The target is a hemin transport protein from Pseudomonas: MRTDETQPTLSRVAELPALQNAPSPARRKNATAGQGGQANGPPVIPADSAPWLAKAATVLGRPADAVRMFSRSGLLTLEHIRLMMFCQEPSPPRWSVLGYPIIPPGVPAGLWHEALLRANTVAMAVQTCTFALDEQGTAVLITQIPFHAYGDAQALAQALADMDELASGLATTVSAAAHVGSVGHSPPSPDMAPASPDLAQLSSRVEALATEQMGAQWHRPLLEQALPELGLPVPKAMFGSVGAFKLGKRFVELIAAPDQKSLLLSTQVSVQLKTLPQRRAALQTSFYLLTGAHCSIALAPNGASLQSRWDATGLDGKDLAAWLADFVTLAISIDRGDNAATIASGISNTEFKR

The starting design is an 89-residue minibinder: MDDDDDDDDDEVLALLEFLLDLFENPSDSDDRKAQFRFIFIYFLRNILKFLEDPSDDDDDDDDDIFWIFLVVFFLLSVLSRAFDFDDFR

Co-folded model of the target and the binder:
């Protein structure tokens, strides 16, 4: 139940930026200029938030004019991405960043959209973000600023730097993929002599390391509150050999990050991602899923997945239970083949308030 | 794991083991290195699950291996640049 209202200064700031930020498809108010009157430029960042943005841009080493521009308008140009930060919802406040990476020239659309979907597995592991298509069909990286970063200039700067690194990595990766396709069909080979590890040994080694990372189980008291709210028992081995549990009939993997703040969730979904229209539809849906529900569709190695990264700071068990139920509801909607508009409409009924 | 493409799988496994060895050194200096080591291990776990249960839709394992290398390359780009400690080893 606890929301960002425990920080009244940020709450007041959040009430203003939704009217003054540049238009955001994330608010389902593409004509938001009609509600807020954003006629001629980027929205004004509220005075209570301007120092937070200014300090973050200063941490990033930006020149004084870029610092002032960011603190007033939310606009910031980094080496590989142009950013627009805005408060997506005024009460409770939710801060988002849209980033527009440069698409390398000559990349076929099919390769480009598949690369975005596959990159989403990595992006969500880094922070609550997704590559997506905006309403004009333009590739965008969307980030939800985690609640624990509100007012923390260092944490905000890191989130923005990570967006720049994701954009840089994507551009480099796609350029490499396009070059290989134009020269031939051989994938890049590592210059290492093959070691001869068997898959089972390597898998066992990696599972042991992953289990060690979860050894503190900082999230267990929260789950002990949340799962009974859903009528579920708390498993003795929260992340045993599979690292997951069932919500109804759906298998959900949940992993607590070592930052003691982030919960990573994933579940397989049955959406097909083989054709260009299918990949475009998933990317358009991910735009709304990220901005409204902290999740995205990714093309993981074993197929399509719904992935999420939640900031658990200040959540209680009832909040987490509601978020888990909503996550499953969205996964079911995706399995049914609901389109972006239907999913966007369903998101407005969820409990993802921050 | 036994299938027709064992030689390609061996090259992928050797790359993944090399990368695991590279990042397995304890990051006993700060929490940020521990977070990126966790992200790498988490992602590597997902790749290994795929290799144990390959795509069921077609037999084009060369395309799958190619995308695994590209996703690994993407991850390394993000980790090394965002972390900045690899530039000063």
């Amino acid at each position: 139940m606890r929301t960002d209202e425990t920080q009244p200064t940020l709450s007041r700031v959040a009430e203003l930026p939704a009217l003054q930020n540049a238009p955001s498809p994330a608010r389902r108010k593409n004509a938001t200029a009609g509600q807020g009157g954003q006629a001629n430029g980027p929205p004004v960042i509220p005075a209570d938030s301007a120092p937070w943005l200014a300090k973050a841009a200063t941490v990033l080493g930006r020149p004084a004019d870029a610092v002032r521009m960011f603190s007033r308008s939310g606009l910031l140009t980094l080496e590989h991405i142009r950013l627009m930060m805005f408060c997506q919802e005024p009460s409770p406040p939710r801060w988002s960043v849209l980033g527009y990476p440069i698409i390398p020239p000559g990349v076929p659309a099919g390769l480009w959209h598949e690369a975005l979907l596959r990159a989403n597995t990595v992006a969500m592991a880094v922070q609550t973000c997704t590559f997506a298509l905006d309403e004009q069909g333009t590739a965008v990286l969307i980030t939800q600023i985690p609640f624990h970063a509100y007012g923390d200039a260092q944490a905000l700067a890191q989130a923005l730097a990570d967006m720049d690194e994701l954009a840089s990595g994507l551009a480099t990766t796609v350029s490499a993929a396009a070059h290989v396709g134009s020269v031939g069909h051989s994938p890049p080979s590592p210059d290492m002599a093959p070691a001869s590890p068997d898959l089972a040994q390597l898998s066992s080694r990696v599972e042991a390391l992953a289990t060690e990372q979860m050894g503190a189980q900082w999230h267990r008291p929260l789950l002990e509150q949340a799962l009974p709210e859903l009528g579920l028992p708390v498993p003795k081995a929260m992340f045993g050999s599979v690292g997951a549990f069932k919500l109804g009939k759906r298998f959900v993997e949940l992993i607590a990050a070592p930052d003691q703040k982030s919960l990573l969730l994933s579940t397989q979904v049955s959406v097909q991602l083989k054709t260009l229209p299918q990949r475009r539809a998933a990317l358009q849906t991910s735009f709304y899923l990220l901005t409204g529900a902290h999740c995205s569709i990714a093309l993981a190695p074993n197929g399509a997945s719904l992935q999420s990264r939640w900031d658990a700071t200040g959540l209680d068990g009832k909040d987490l239970a509601a978020w888990l139920a909503d996550f499953v509801t969205l996964a079911i909607s995706i399995d049914r083949g609901d389109n972006a508009a239907t999913i966007a409409s369903g998101i407005s009924n969820t409990e993802f308030k921050r | 794991m036994d299938d027709d493409d064992d030689d390609d799988d061996d090259e992928v496994l050797a790359l993944l083991e090399f990368l695991l060895d590279l990042f397995e050194n304890p990051s006993d200096s700060d929490d940020r290195k521990a977070q990126f080591r966790f992200i790498f291990i988490y992602f590597l776990r997902n790749i290994l699950k795929f290799l144990e249960d390959p795509s069921d839709d077609d037999d084009d394992d060369d395309d799958d291996i190619f995308w695994i290398f590209l996703v690994v390359f993407f991850l390394l780009s993000v980790l090394s640049r965002a972390f900045d400690f690899d530039d000063f080893r």

The site is largely helical. Binder helix 1 runs past target Leu202 and Arg205, helix 2 reaches from Ala125 and Ile255 to Val206, and helix 3 lies against Arg118, Val122 and Glu165. Below, residues numbered under 90 belong to the binder and higher ones to the target, unless stated otherwise. All structures are models, and their effects on binding are computed rather than measured.

## Variant 1: E11F/R37Q

The predicted verdict on E11F/R37Q is essentially unchanged binding. Position 11 makes no steady contact with either side chain, and Gln37, like the arginine before it, only grazes target Gln213. The starting design remains the incumbent, the best design so far.

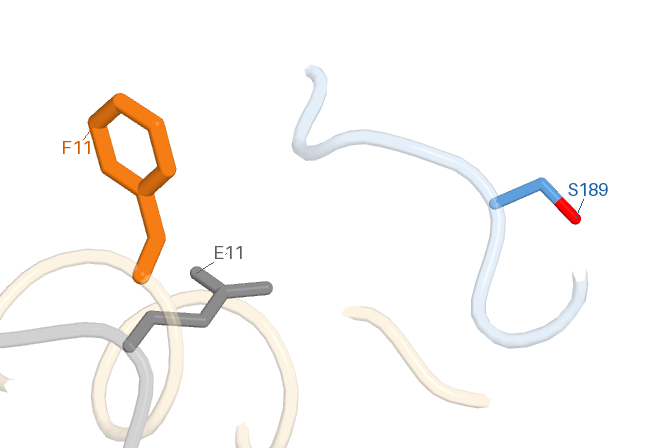
E11F near target Ser189, with the old side chain gray, the new one orange and target residues blue. Here and below, any dashes link polar atoms that lie close in one sampled model; a bond that most other predictions lack is treated as absent in the text.

## Variant 2: A34S/I39M/A82F

The binder bearing A34S/I39M/A82F is predicted to engage the target about as tightly as the incumbent does. Met39 rests on target Ala125 just as isoleucine did, while positions 34 and 82 stay at the fringe of the interface. The replacements are not kept.

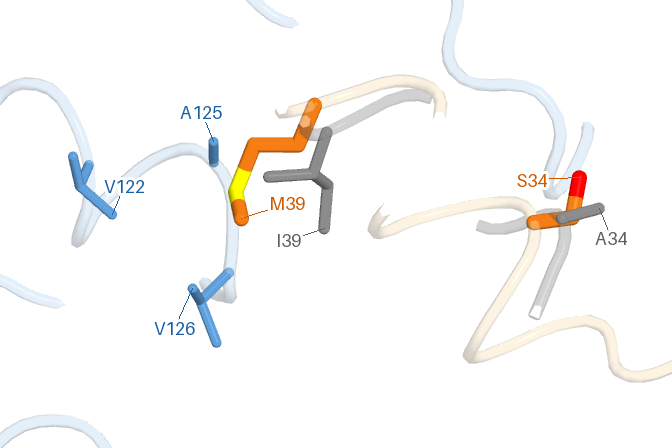
I39M and A34S, with target Val122, Ala125 and Val126.

## Variant 3: R81F/A82R

Modelled binding after R81F/A82R is about level. Arg81, in helix 3, loses its salt bridge to target Glu165, and neither new residue finds a steady partner. The bridge may be dispensable, or new contacts from helix 1 to Ser196 and Pro197 may compensate. The incumbent stays.

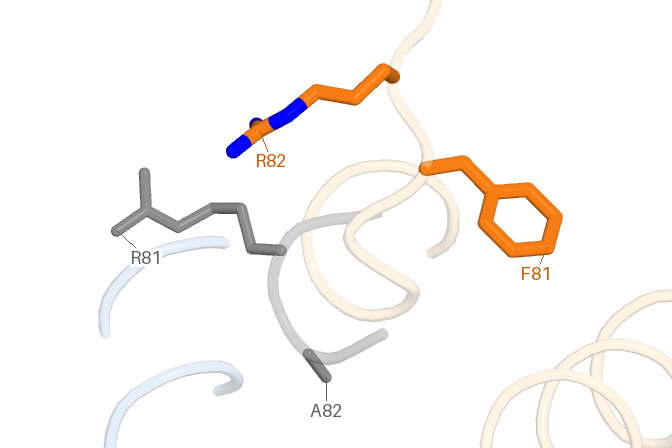
R81F and A82R, with the old binder laid onto the new pose and no target residue close enough to draw.

## Variant 4: L13K/W67Y/F74I

For the L13K/W67Y/F74I variant, predicted affinity rises. The binder shifts on the target, and Lys13 packs against Pro197 and Leu199 where leucine made only glancing contact. Tyr67 keeps Arg118 but exchanges the tryptophan's other partners for Thr121 and Pro301. Ile74 retains Ala119, Val122, Gly169 and Leu170, giving up Leu166 and Thr173.

Smaller side chains may let helix 3 settle better, although no replacement can be credited alone. This variant becomes the incumbent.

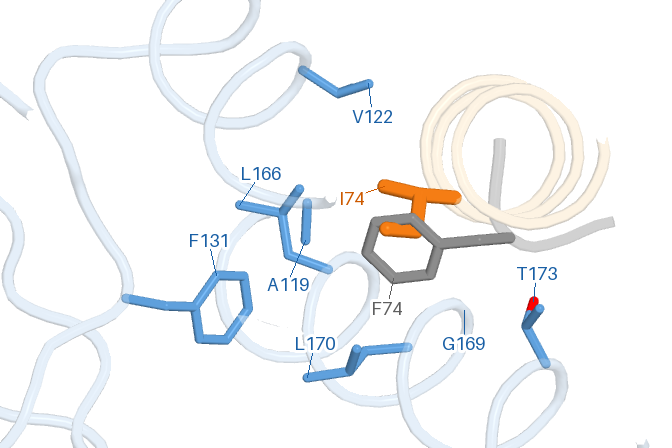
F74I among target residues including Ala119, Val122, Gly169 and Leu170.

## Variant 5: D10M/F66T/S77H

After D10M/F66T/S77H, the binder is expected to lose affinity. Phe66 spreads across target Leu111, Glu114, Ala115, Arg118, Thr173 and Ala177, whereas threonine merely brushes Ala177. Met10 forfeits a hydrogen bond to Ser196, and His77 trades hydrogen bonds to Glu165 for one to Ser168. Losing the broad aromatic contact is a plausible cause, but it is not isolated. The variant is discarded.

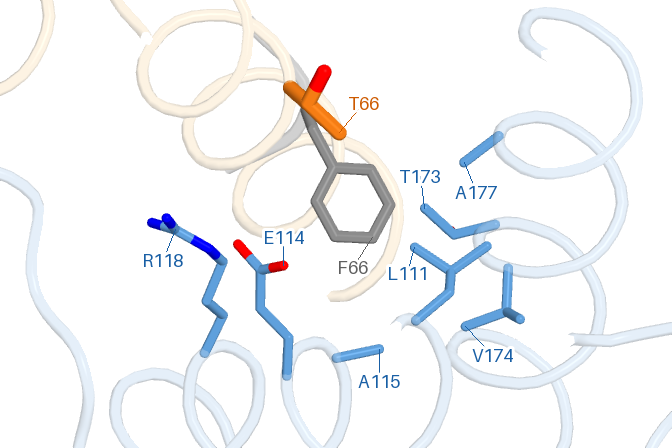
F66T, with target residues including Leu111, Arg118 and Ala177.

## Variant 6: L70V

Between the incumbent and the L70V variant, the better predicted binder is the incumbent. Valine, shorter by a carbon, still meets target Arg118, Ala119 and Thr173 but no longer reaches Ala115 or Leu170. In helix 1, Leu20 also leaves Leu202. The lost packing might account for the result here, and Leu70 stays.

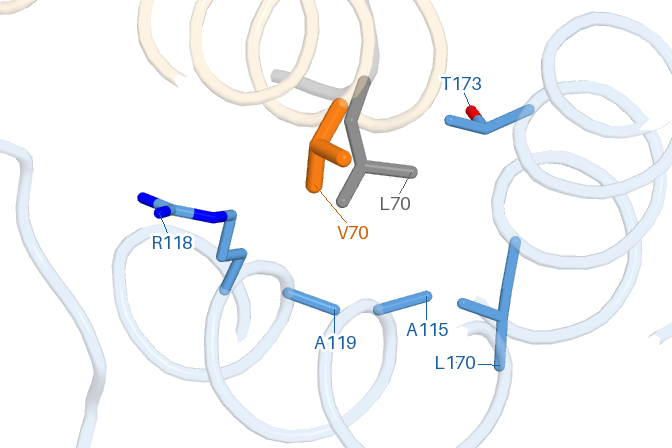
L70V, with target Ala115, Arg118, Ala119, Leu170 and Thr173.

## Variant 7: F50I/F69N

The computed verdict on F50I/F69N is improved binding. Ile50 keeps the phenylalanine's contact with target Pro301 and releases Asn302, while position 69 stays peripheral, near Thr173. Arg45 gains packing on Ala210, but helix 1 sheds some contacts, so the interface offers no clear explanation. Both replacements are carried forward.

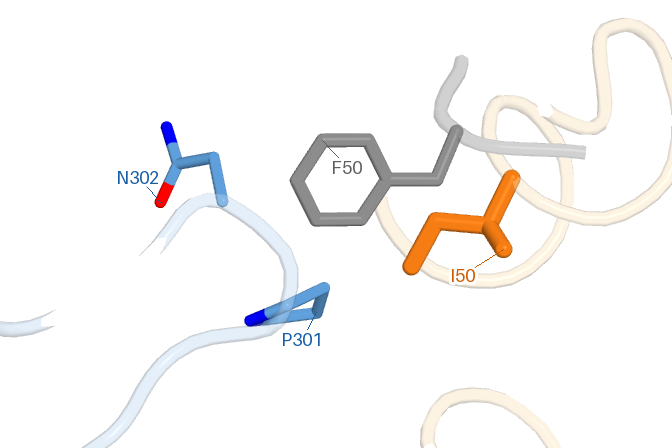
F50I beside target Pro301 and Asn302.

## Variant 8: L70V with Ile50 and Asn69

The binder bearing L70V is now predicted to engage the target more tightly than the incumbent does. Valine again gives up Ala115 and Leu170, so its own contacts cannot explain the reversal. The neighboring Asn69 may change how helix 3 sits, or the difference may reflect uncertainty in the modelling. A replacement evidently has to be judged in its background. Val70 is kept.

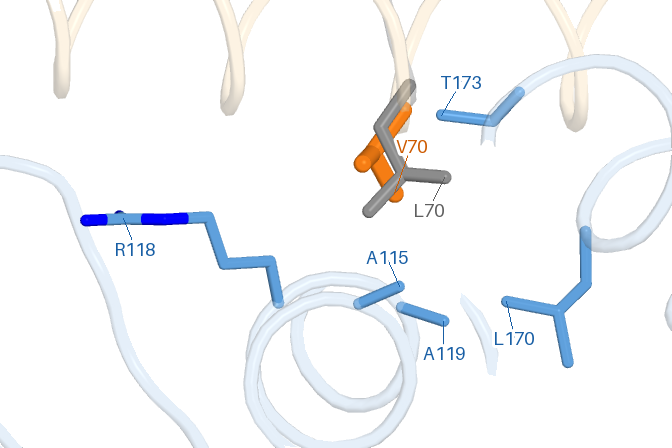
L70V in the new background, with target residues including Arg118, Ala119 and Thr173.

## Variant 9: Q35N/F73N

Predicted binding after Q35N/F73N is improved. In helix 2, Gln35 hydrogen-bonds to the backbone of target Val126, whereas Asn35 bonds to both the backbone and side chain of Asp259. In helix 3, Asn73 replaces aromatic packing on Thr172 and Thr173 with a hydrogen bond to Thr173 and contact with Gly169.

A short amide can both donate and accept hydrogen bonds, which plausibly suits these polar partners. Nearby, Asp31 gains contact with Asp259, and Phe36 with Asp162. The pair is adopted, with the credit undivided.

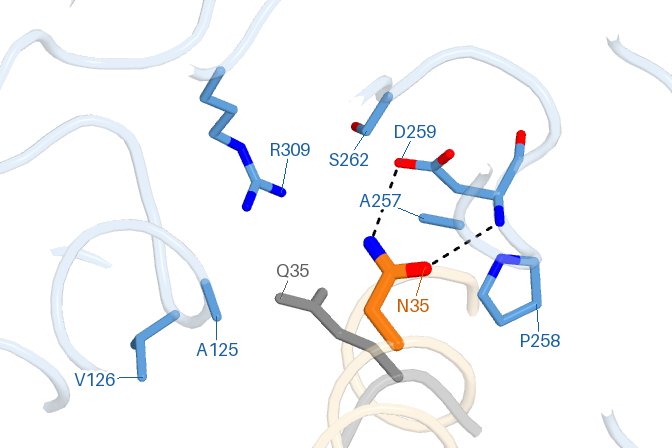
Q35N, with target residues including Val126, Pro258 and Asp259.

## Variant 10: R45S

For the R45S variant, computed affinity stays roughly level. Arg45 forms a salt bridge with target Glu207 and packs along Val206 and Ala210, while serine scarcely reaches Val206. The bridge may contribute little overall, perhaps because burying charges costs favorable interactions with water. The incumbent keeps its arginine.

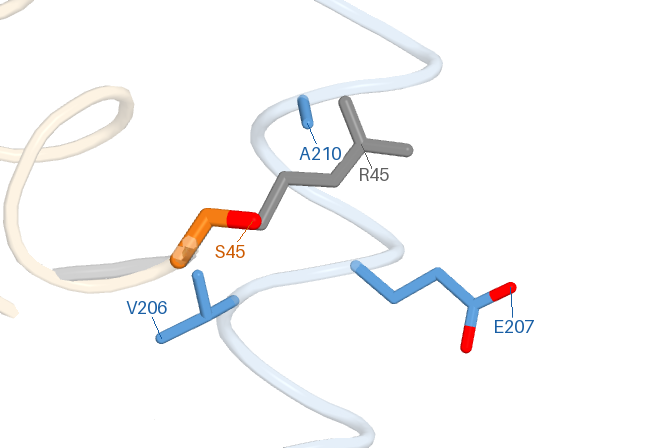
R45S, with target Val206, Glu207 and Ala210.

## Variant 11: F43L/D64H/R81L

After F43L/D64H/R81L, the binder is expected to show a loss in affinity. Phe43 covers target Thr121, Val122 and Ala125, but leucine reaches only Val122. His64 packs on Pro301, which aspartate only skirted, and Leu81 preserves the contacts with Ala161 and Glu165. Reduced coverage at position 43 is a likely contributor, though Arg37 also loses a hydrogen bond to Gln213. None of the replacements is kept.

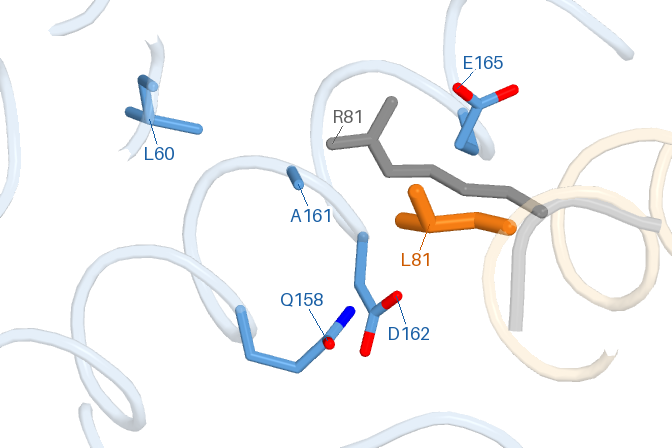
R81L, with target residues including Ala161 and Glu165.

## Variant 12: D31W/R32N

Of the incumbent and the D31W/R32N variant, the better predicted binder is the incumbent, by a wide margin. Asp31 lies against target Asp259, and Arg32 packs on Gln158 and forms a salt bridge with Asp162. Neither new residue holds a steady contact, and Phe36 loses Val126 and Asp162 as well. This end of helix 2 appears to be an anchor, although the two replacements' effects cannot be separated. The variant is discarded.

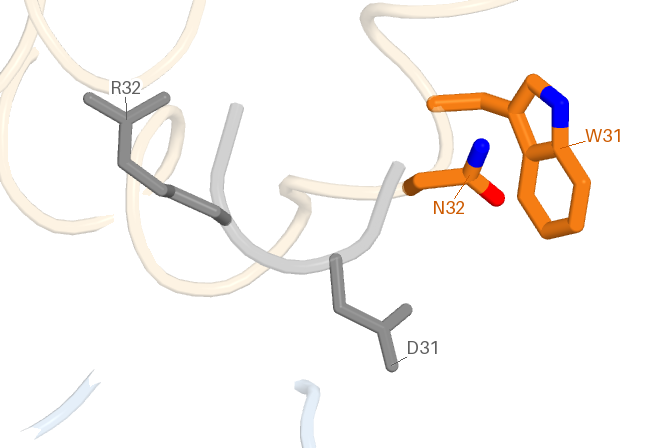
D31W and R32N, with the old binder laid onto the new pose and no target residue close enough to draw.

## Variant 13: D7R/L51I

The modelled verdict on D7R/L51I is little change in binding. Position 7 has no steady partner with either charge. Ile51 packs on target Leu199 as leucine does, suggesting that this greasy contact accepts either shape. The incumbent stays.

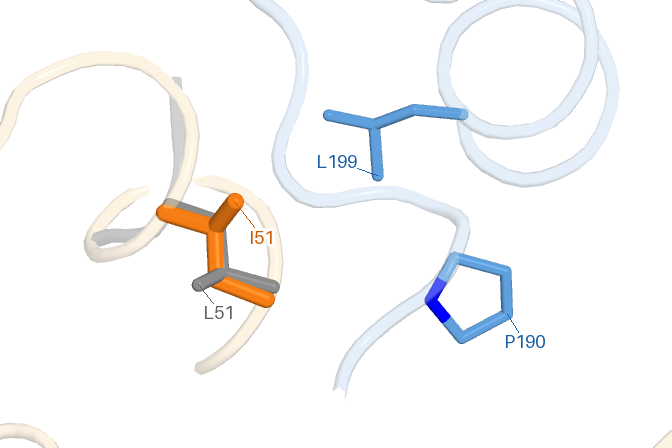
L51I, with target Pro190 and Leu199.

## Variant 14: N69E/R81H

The binder bearing N69E/R81H is predicted to hold the target about as tightly as the incumbent does. Position 69 still only brushes Thr173, and His81 takes over the arginine's packing on Ala161 and Glu165. Arginine again seems inessential there. Neither replacement is adopted.

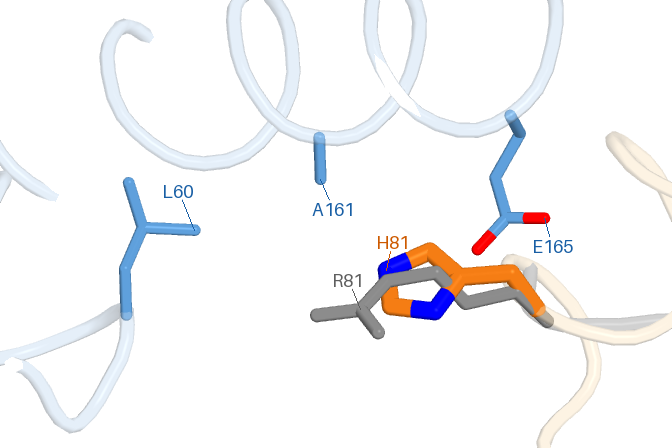
R81H, with target Leu60, Ala161 and Glu165.

## Variant 15: F66L/Y67R

Predicted binding after F66L/Y67R is reduced. Leu66 keeps only target Leu111 and Glu114 from the phenylalanine's broad footprint. Arg67 gains a hydrogen bond to the Pro301 backbone but loses Thr121, and it places a positive charge against Arg118. As with F66T, shrinking position 66 accompanies a loss, though neither variant changes it alone. The incumbent stands.

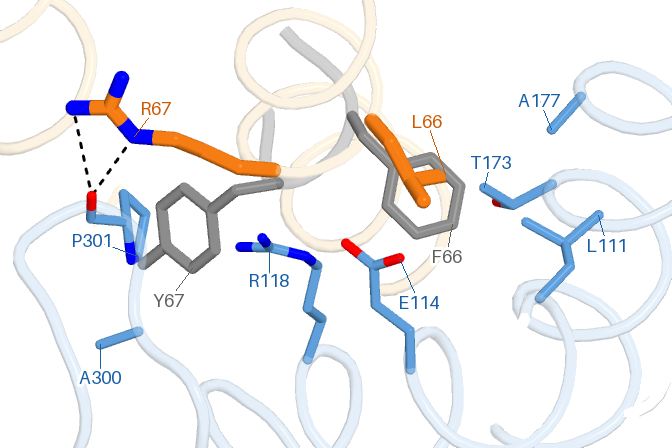
F66L and Y67R, with target residues including Leu111, Glu114, Arg118 and Pro301.

## What the target asks of a binder

The best design is variant 9, which carries L13K/Q35N/F50I/W67Y/F69N/L70V/F73N/F74I and is predicted, with a confidently modelled interface, to bind far better than the start.

Its sequence is: MDDDDDDDDDEVKALLEFLLDLFENPSDSDDRKANFRFIFIYFLRNILKILEDPSDDDDDDDDDIFYINVVVNILLSVLSRAFDFDDFR

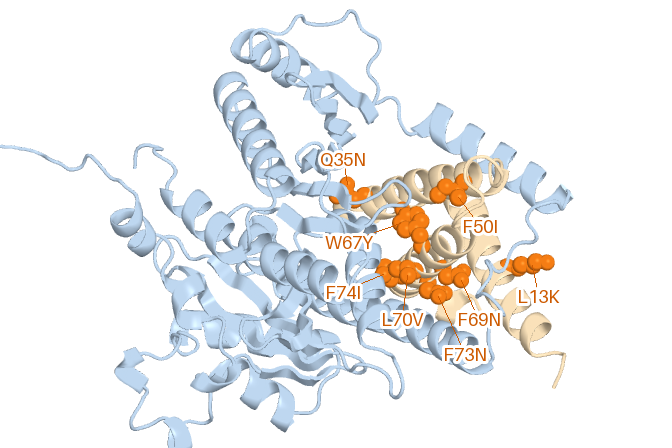
The final complex, with the target pale blue, the binder pale orange and side chains that differ from the start as orange spheres.

The predictions favor a nonpolar core with polar anchors around it. On helix 3, they favor Phe66 across the target patch around Leu111 and Arg118, Tyr67 beside it, and compact aliphatic residues at 70 and 74 near Ala119, though valine at 70 helps only in the later background. On helix 2, they favor Phe43 over Val122 and isoleucine at 50 against Pro301. The preferred polar set comprises Asp31, Arg32 facing Asp162, Asn35 facing Asp259 and Asn73 facing Thr173. Most of these preferences come from grouped replacements.

Phe38, Ile41, Tyr42 and Leu48 also supply packing, and Glu17, Asp21 and Glu24 pair with target Arg205, but none was varied. Positions 7, 11, 45 and 81 appear tolerant. The predictions argue against shrinking Phe66 or Phe43 and, most strongly, against replacing Asp31 and Arg32 together.